# Editing an antibody Fv against the kinase BtrW

BtrW is a bacterial serine/threonine-protein kinase, and the sequence used here may be one domain of it. The binding site is largely helical. It combines a helix bearing several glutamates, a hydrophobic patch of methionines and phenylalanines, and a glycine-rich loop.

Target sequence: MIMKKMPARVESLHELLTFIRAEAKKRGFSESALNRIELVAEEALVNVFVHGYAKGQGQVEVRCLVADDPSLTIEIHDTGVAFDPLSLADPDVQSDLTKRKIGGMGVFFIRKMTDRVAYRREGNSNILAMTFLNR

Starting antibody Fv: VH: EVQLVQSGAEVKKPGASVKVSCKASGYTKTSYLVHWVRQAPGQGLEWIGGIVPKLDETFYRRKFQGRVTMTADTSTSTVYMELSSLRSEDTAVYYCARSPINRPTDTYWGQGTLVTVSS VL: DVQVTQSPSSLSASVGDRVTITCRSSESLDDGGGYSSLSWYLHKPGKAPQLLIYEASNRASGVPDRFSGSGSGTDFTLTISSLQPEDFATYYCQQLRDPQLTFGQGTKVEIK

The two are predicted to dock like this:
Amino acid sequence: MIMKKMPARVESLHELLTFIRAEAKKRGFSESALNRIELVAEEALVNVFVHGYAKGQGQVEVRCLVADDPSLTIEIHDTGVAFDPLSLADPDVQSDLTKRKIGGMGVFFIRKMTDRVAYRREGNSNILAMTFLNR
Amino acid sequence: EVQLVQSGAEVKKPGASVKVSCKASGYTKTSYLVHWVRQAPGQGLEWIGGIVPKLDETFYRRKFQGRVTMTADTSTSTVYMELSSLRSEDTAVYYCARSPINRPTDTYWGQGTLVTVSS
Amino acid sequence: DVQVTQSPSSLSASVGDRVTITCRSSESLDDGGGYSSLSWYLHKPGKAPQLLIYEASNRASGVPDRFSGSGSGTDFTLTISSLQPEDFATYYCQQLRDPQLTFGQGTKVEIK
């Protein structure tokens, strides 16, 4: 597991995306797949920057997880407010993004461009996990 | 400031195709989506579909599936919408609109392109 | 498919009037985070549409304070607190919850 933590603001975006792209390239993803992974990660990170923290006062952590098969899981961790008010009322609740009906075109593209996506809340942390298969 | 400039008006016969271009100028630091929306005479706004130029990834309104093709040339910052098998009811002003994928707050519109389908 | 229906289809008003337009969705547009995937547009003949409100209640950049949006679930309202001469136009709501994006049929606001 490789991770990078930065301030949750737009100025951090390029460095975080460069980190993600480099890890995906090590896994042998094609240039087309790298562009897709980077775009999906950008949408997820911008949601954290806009949704999670007022005036960029929070942190975001990107974790890259590797399974035995040629896949990449990118987790985006933040300690901002939950996207779902029910998640804030029940911190142990775990749910799939598809079950939460989180709207907007950004979420639609995340679901369309990843092989598996899941959201969970652990303590005070939001965790968005995105899995890409290299097949 | 982002500006979108569309190609000029077109007159077509039924059964033909039309290809409308939408060229962007200006800079954006986020990924963007280009939508196509039309308005026929006396009608409301109708969404046709959209494209993510960076990925050449398209999504079309079900009504237009099979008749519409959207493409992008990122080297010229231009997107295209081609509508085939034209009918008189396809007479409309066609607009392109460019927005960030996750927020519509910076949505920019082209000037519109009149497409007239007549015999 | 998610349908959105506006009411009224048209209205007549004078400068200075308070105007209220409603938009009803066939399905909830709530995303669970306190946001609703509903936008409001202004459209004048011969001009491109202009975004007024996004996420049900947020004004787009450069939109005057007299425009406000409210509502959640299936019921949404656009309010113009004091109508100005430039506000005579057709207004559309648009849902963005279902990827098959749809506009309402429009509400024409005319000078009395």

Binder residues are marked HC for the heavy chain or LC for the light chain, and numbering runs sequentially along each sequence shown. All structures and changes in binding described here are computed, not measured. Each step is made from, and compared with, the best design so far, called the reference.

## Charged contacts and the third loops

Does the variant with HC E57A, HC R103Q and LC R97S enhance binding to the target? No, it greatly reduces predicted binding, and the starting design remains the reference.

In the reference, HC Glu57 forms salt bridges with target Arg36 and Lys112 and rests against Met113. HC Arg103 lies on target Val50, and LC Arg97 on target Gly103. The variant yields no reliable model of the complex. Alanine cannot form salt bridges, which is a plausible cost, but three charges disappear together and no single edit can be blamed.

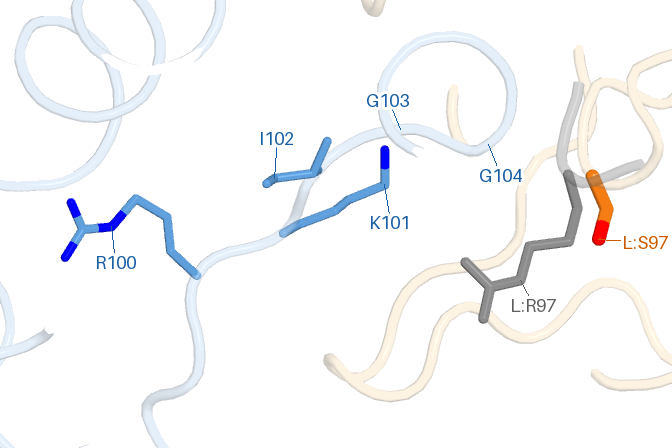
LC R97S near target Lys101, Ile102 and Gly103, with the old side chain in gray, the new one in orange and target residues in blue. Only one of the repeated predictions is pictured each time, with dashes for its possible hydrogen bonds; a bond that most other predictions lack is treated as absent in the text.

In what direction, if any, would HC N102R, LC Y35V and LC P99L move binding? Downward, by prediction, so none is kept.

HC Asn102 sits against target Glu43 and Val46 and hydrogen-bonds to Asn47. LC Tyr35 meets target His51, and LC Pro99 meets target Phe108. The variant's placement is too uncertain to show new contacts. A long arginine might crowd its site, valine lacks the reach of an aromatic ring, and losing proline may loosen the loop, but these effects cannot be separated.

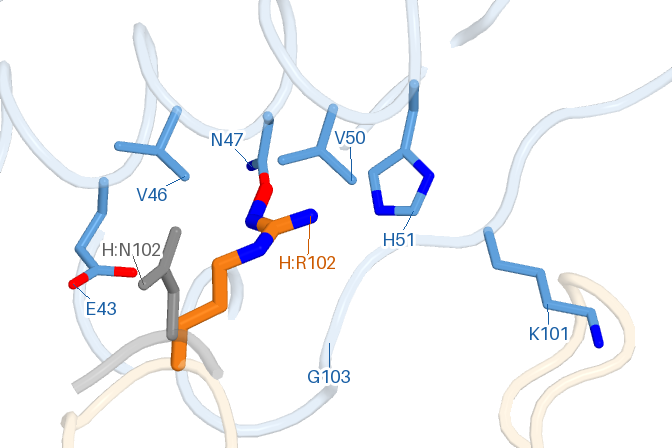
HC N102R with target Glu43, Val46, Asn47 and Val50.

Any binding penalty from HC N102S? None; it is a predicted bonus, and this variant becomes the reference.

In CDR-H3, serine gives up the asparagine's hydrogen bond to target Asn47 and its contact with Val46. It instead makes both a backbone and a side-chain hydrogen bond with target Glu43. A hydroxyl is a good partner for a carboxylate, and the shorter side chain probably lets the loop settle more comfortably against the acidic helix.

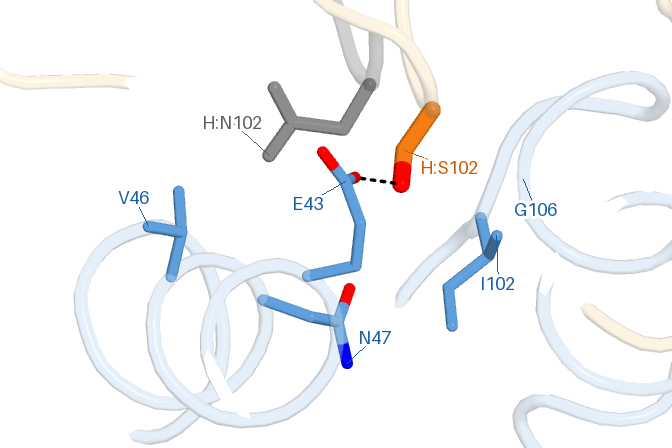
HC N102S with target Glu43, Val46 and Asn47.

## The light-chain edge and CDR-H2

Does LC D31I enhance binding? No, predicted binding is essentially unaltered, and the reference stands.

LC Asp31, in CDR-L1, only grazes target Ser87. Isoleucine makes a backbone hydrogen bond with that residue and leans on target Gly103, while LC Arg97 gains a contact with target Lys101. These added loop contacts bring no clear benefit.

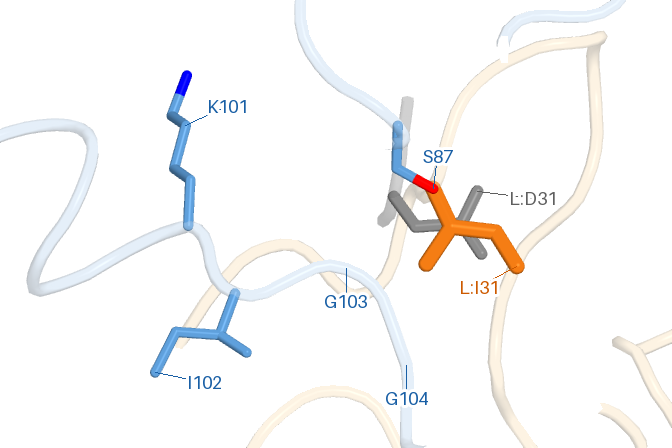
LC D31I with target Ser87, Lys101 and Gly103.

Which way, if at all, would HC L55R move binding? Steeply downward in the prediction, so the leucine stays.

HC Leu55, in CDR-H2, nestles among target Asn35, Arg36, Leu39 and Met113. With arginine there, no dependable bound arrangement emerges. A long, positive side chain probably suits neither the hydrophobic Leu39 and Met113 nor the like charge of Arg36.

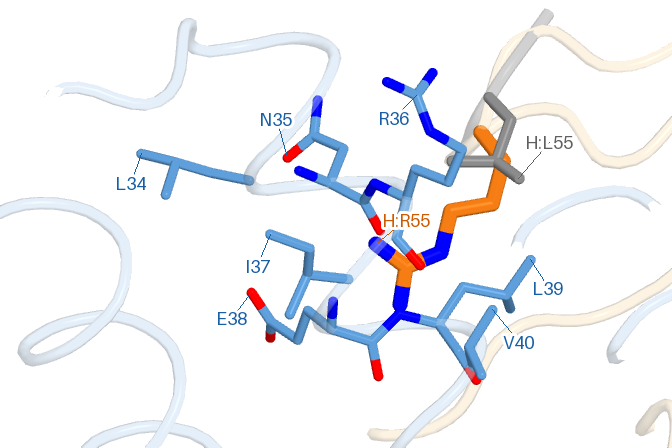
HC L55R, laid onto the earlier design's pose, with target Asn35, Arg36 and Leu39.

Any penalty from LC L96S? None is predicted, and no bonus either, so the edit is set aside.

Leucine and serine at this CDR-L3 position both just brush target Met105 and Gly104. The leucine seems to bury too little against the target for its loss to matter.

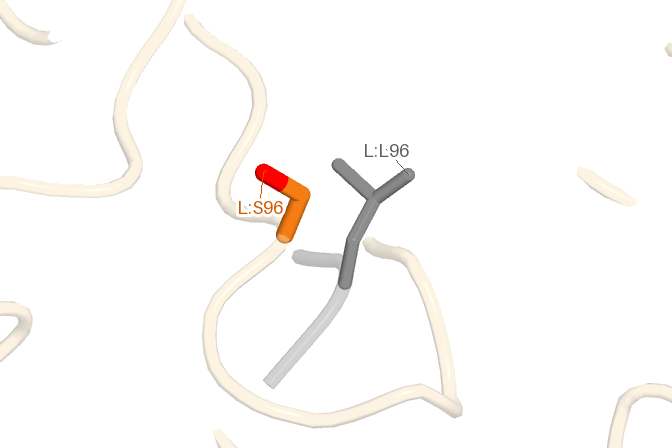
LC L96S, with no target residue close enough to be drawn.

Does HC L55V enhance binding? Yes, it greatly enhances predicted binding, and it joins HC N102S in the reference.

Valine touches the same target residues as leucine: Asn35, Arg36, Leu39 and Met113. The difference lies with its neighbors, as HC Val52 now reaches target Leu39 and HC Lys54 lies against target Glu38. A compact hydrophobic side chain apparently lets the loop sit closer to the helix, a reading that also fits the poor result with arginine.

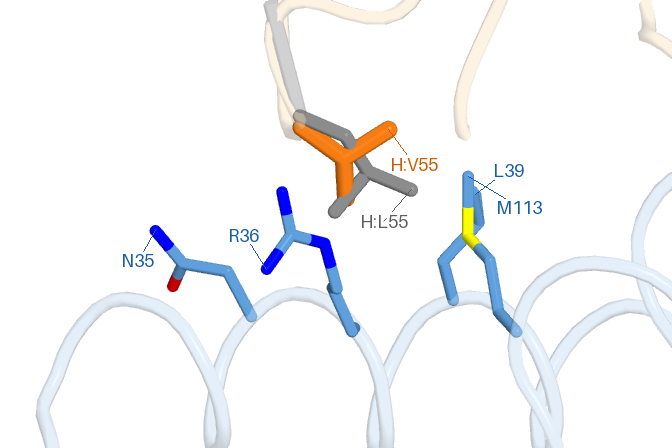
HC L55V with target Asn35, Arg36, Leu39 and Met113.

In what direction, if any, would HC K54Y, HC V55L and LC P99F move binding? Far downward, as modelled, and the reference is unchanged.

HC Lys54 lies along target Asn35, Glu38 and Leu39 and forms a salt bridge with Glu38, though it is also near the like charge of target Arg21. LC Pro99 rests on target Met105 and Phe108. The variant cannot be placed with any certainty. HC V55L undoes the previous gain and probably contributes. Tyrosine also forfeits the salt bridge, and phenylalanine may be too bulky for the proline's place, but neither edit is tested alone.

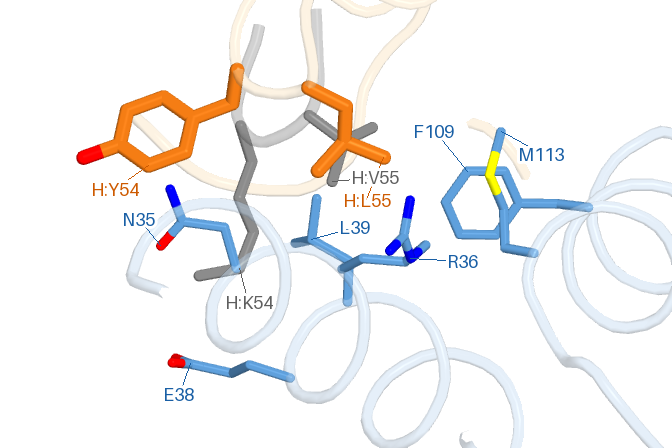
HC V55L and HC K54Y with target Asn35, Arg36, Glu38 and Leu39.

## Around the hydrophobic patch

Does LC L96S carry a penalty now that HC Val55 is present? Neither a penalty nor a bonus is predicted, and the reference holds.

Contact with target Gly104 and Met105 is again marginal for both side chains. Elsewhere, HC Glu57 loses its salt bridge with target Arg36, which suggests that this pairing is dispensable.

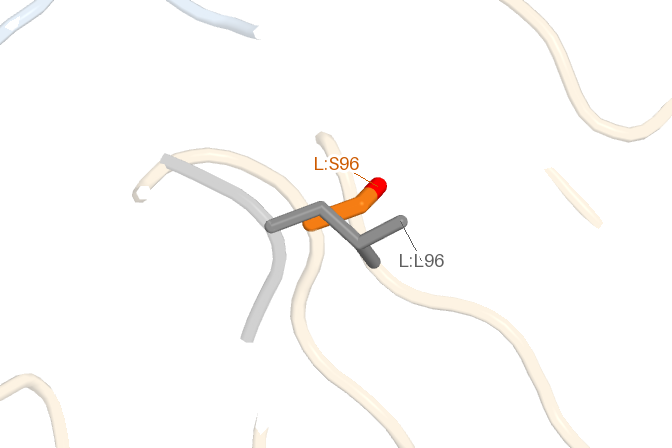
LC L96S, with no target residue within drawing distance.

Does LC Q100F enhance binding? No, computed binding is about the same, and the edit is not adopted.

Neither glutamine nor phenylalanine at this CDR-L3 position makes lasting contact with the target. HC Phe59 picks up target Phe108, while HC Val52 leaves target Leu39, LC Arg97 leaves target Gly103, and HC Glu57 loses its bridge to target Arg36. These shifts either offset one another or matter little.

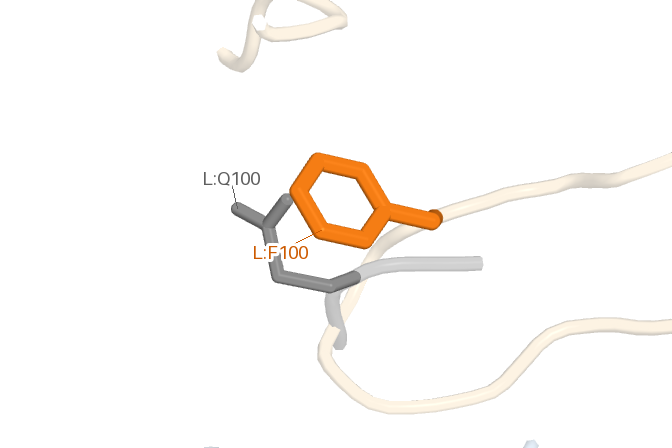
LC Q100F, with no target residue near enough to appear.

Where, if anywhere, would HC V52I move binding? Nowhere to speak of; predicted binding stays put, and so does the reference.

Both side chains at this CDR-H2 position lie against target Leu39 and Phe109. The hydrophobic surface seems to have room for isoleucine's extra carbon without rewarding it.

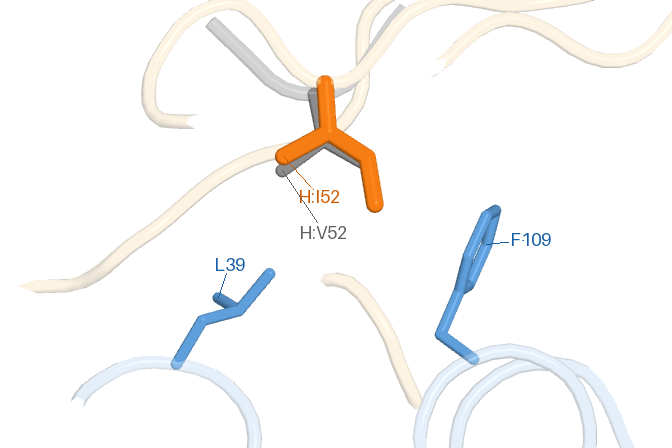
HC V52I with target Leu39 and Phe109.

Any penalty from combining LC D31F, LC L96S and LC Q100F? None; the prediction is a bonus, and all three edits enter the reference.

LC Asp31 has no stable contact beforehand, whereas phenylalanine lies on target Gly103 and Gly104. Glycines leave the backbone exposed, offering a surface for a flat ring. LC Ser96 only skims target Met105, and LC Phe100 has no consistent target partner.

The heavy chain shifts too. HC Leu33 gains target Phe109, HC Lys54 adds a backbone hydrogen bond with target Asn35, and HC Phe59 trades target Met105 for Phe108. HC Val52 loses target Leu39, and HC Glu57 its bridge to target Arg36. The other two edits are each neutral alone, which makes LC D31F a tempting explanation, but the gain can be assigned only to the combination.

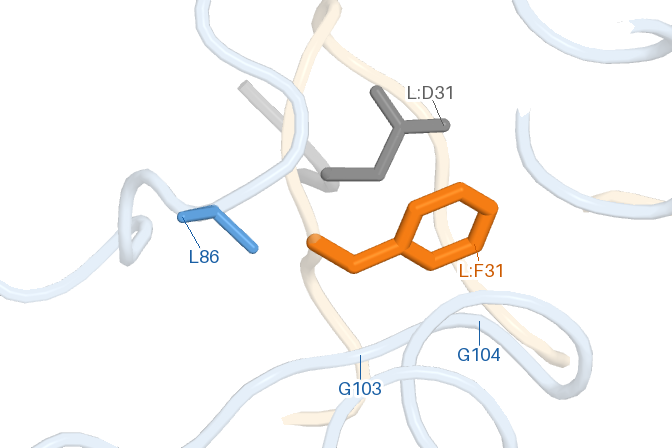
LC D31F with target Leu86, Gly103 and Gly104.

Does LC D98N enhance binding? No, modelled binding hardly changes, and the reference keeps its aspartate.

Aspartate and asparagine at this CDR-L3 position both rest on target Phe108. They are similar in shape, so the contact appears not to depend on charge.

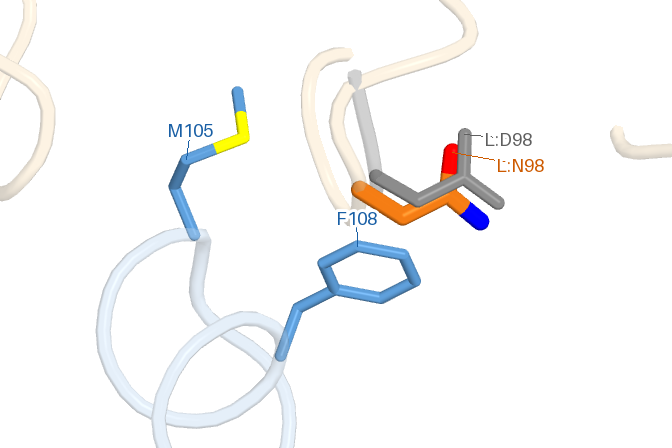
LC D98N with target Met105 and Phe108.

## The first loop of each chain

In what direction, if any, would HC S31T move binding? No direction; it is predicted to hold level, and the serine is retained.

Both residues make backbone and side-chain hydrogen bonds from CDR-H1 to target Glu42. Threonine also touches target Leu39, and HC Thr30 meets Glu42. Meanwhile, HC Lys54 loses target Leu39 and comes near the positive target Arg21. The shared hydroxyl probably preserves what matters here.

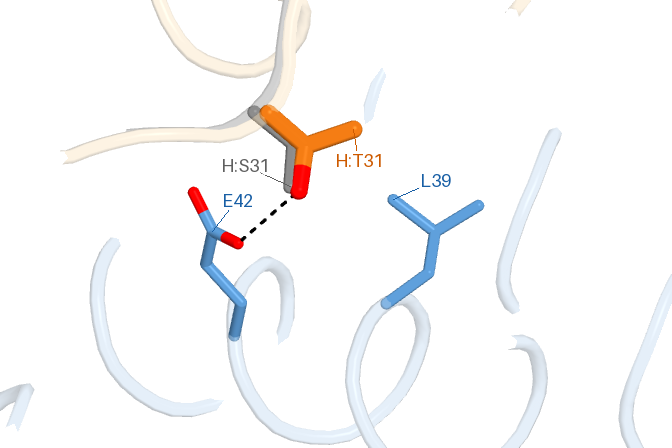
HC S31T with target Leu39 and Glu42.

Any binding penalty from LC F31G? None is expected, and no bonus either, so the reference keeps phenylalanine.

The ring covers target Gly103 and Gly104, while glycine scarcely reaches Gly103. Since removing the ring costs so little, its packing is unlikely to explain the earlier gain from the three light-chain edits. Removing the aspartate is not an evident explanation either, because LC D31I is neutral in an earlier reference. The contacts leave that gain unexplained.

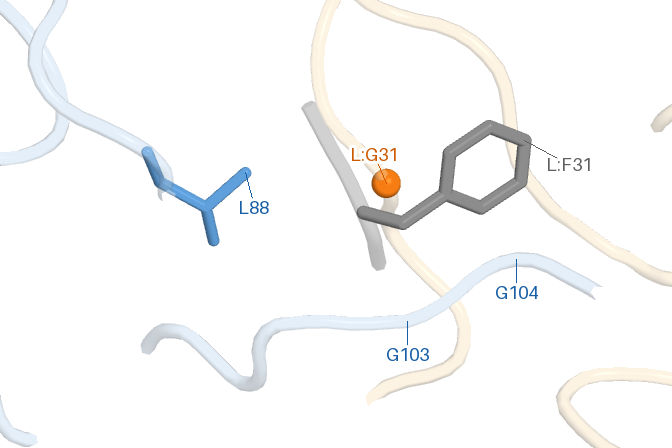
LC F31G with target Leu88, Gly103 and Gly104.

## The interface as a whole

The best design carries HC L55V, HC N102S, LC D31F, LC L96S and LC Q100F. Its predicted binding is far better than that of the starting design, and its interface is modelled with confidence.

Final sequence: VH: EVQLVQSGAEVKKPGASVKVSCKASGYTKTSYLVHWVRQAPGQGLEWIGGIVPKVDETFYRRKFQGRVTMTADTSTSTVYMELSSLRSEDTAVYYCARSPISRPTDTYWGQGTLVTVSS VL: DVQVTQSPSSLSASVGDRVTITCRSSESLDFGGGYSSLSWYLHKPGKAPQLLIYEASNRASGVPDRFSGSGSGTDFTLTISSLQPEDFATYYCQQSRDPFLTFGQGTKVEIK

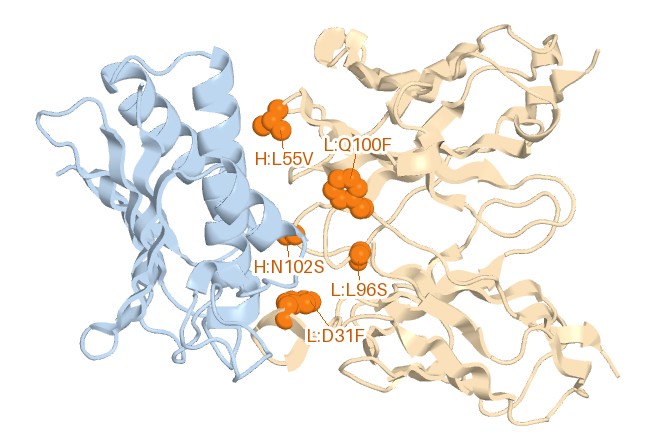
The whole final complex, with the target in pale blue, the binder in pale orange and the side chains that differ from the start as orange spheres.

What does BtrW want from a binder? The predictions favor compact side chains at two heavy-chain positions. HC 55 does best with the small, hydrophobic valine, beside target Leu39 and Met113. HC 102 does best with the small, polar serine, which hydrogen-bonds to target Glu43. Along the same helix, serine or threonine at HC 31 pairs with target Glu42, and HC Lys54 pairs with target Glu38.

On the hydrophobic patch, HC Leu33, HC Val52, HC Phe59, HC Ile101 and LC Pro99 together cover target Met105, Phe108 and Phe109, while HC Glu57 bridges to target Lys112 alongside. Most of these are not tested singly, so the case for nonpolar side chains with an acidic neighbor rests largely on the modelled contacts. HC 52 accepts isoleucine, and LC 31, 96, 98 and 100 tolerate every single edit tried, with a gain appearing only when LC 31, 96 and 100 change together.

The predictions argue most directly against arginine at HC 55. They also disfavor the combinations that remove the charge of HC Glu57 or HC Lys54 or replace LC Pro99 with something larger, though each edit's share is unknown. Extra contacts with the target's glycine-rich loop are not enough by themselves to improve predicted binding.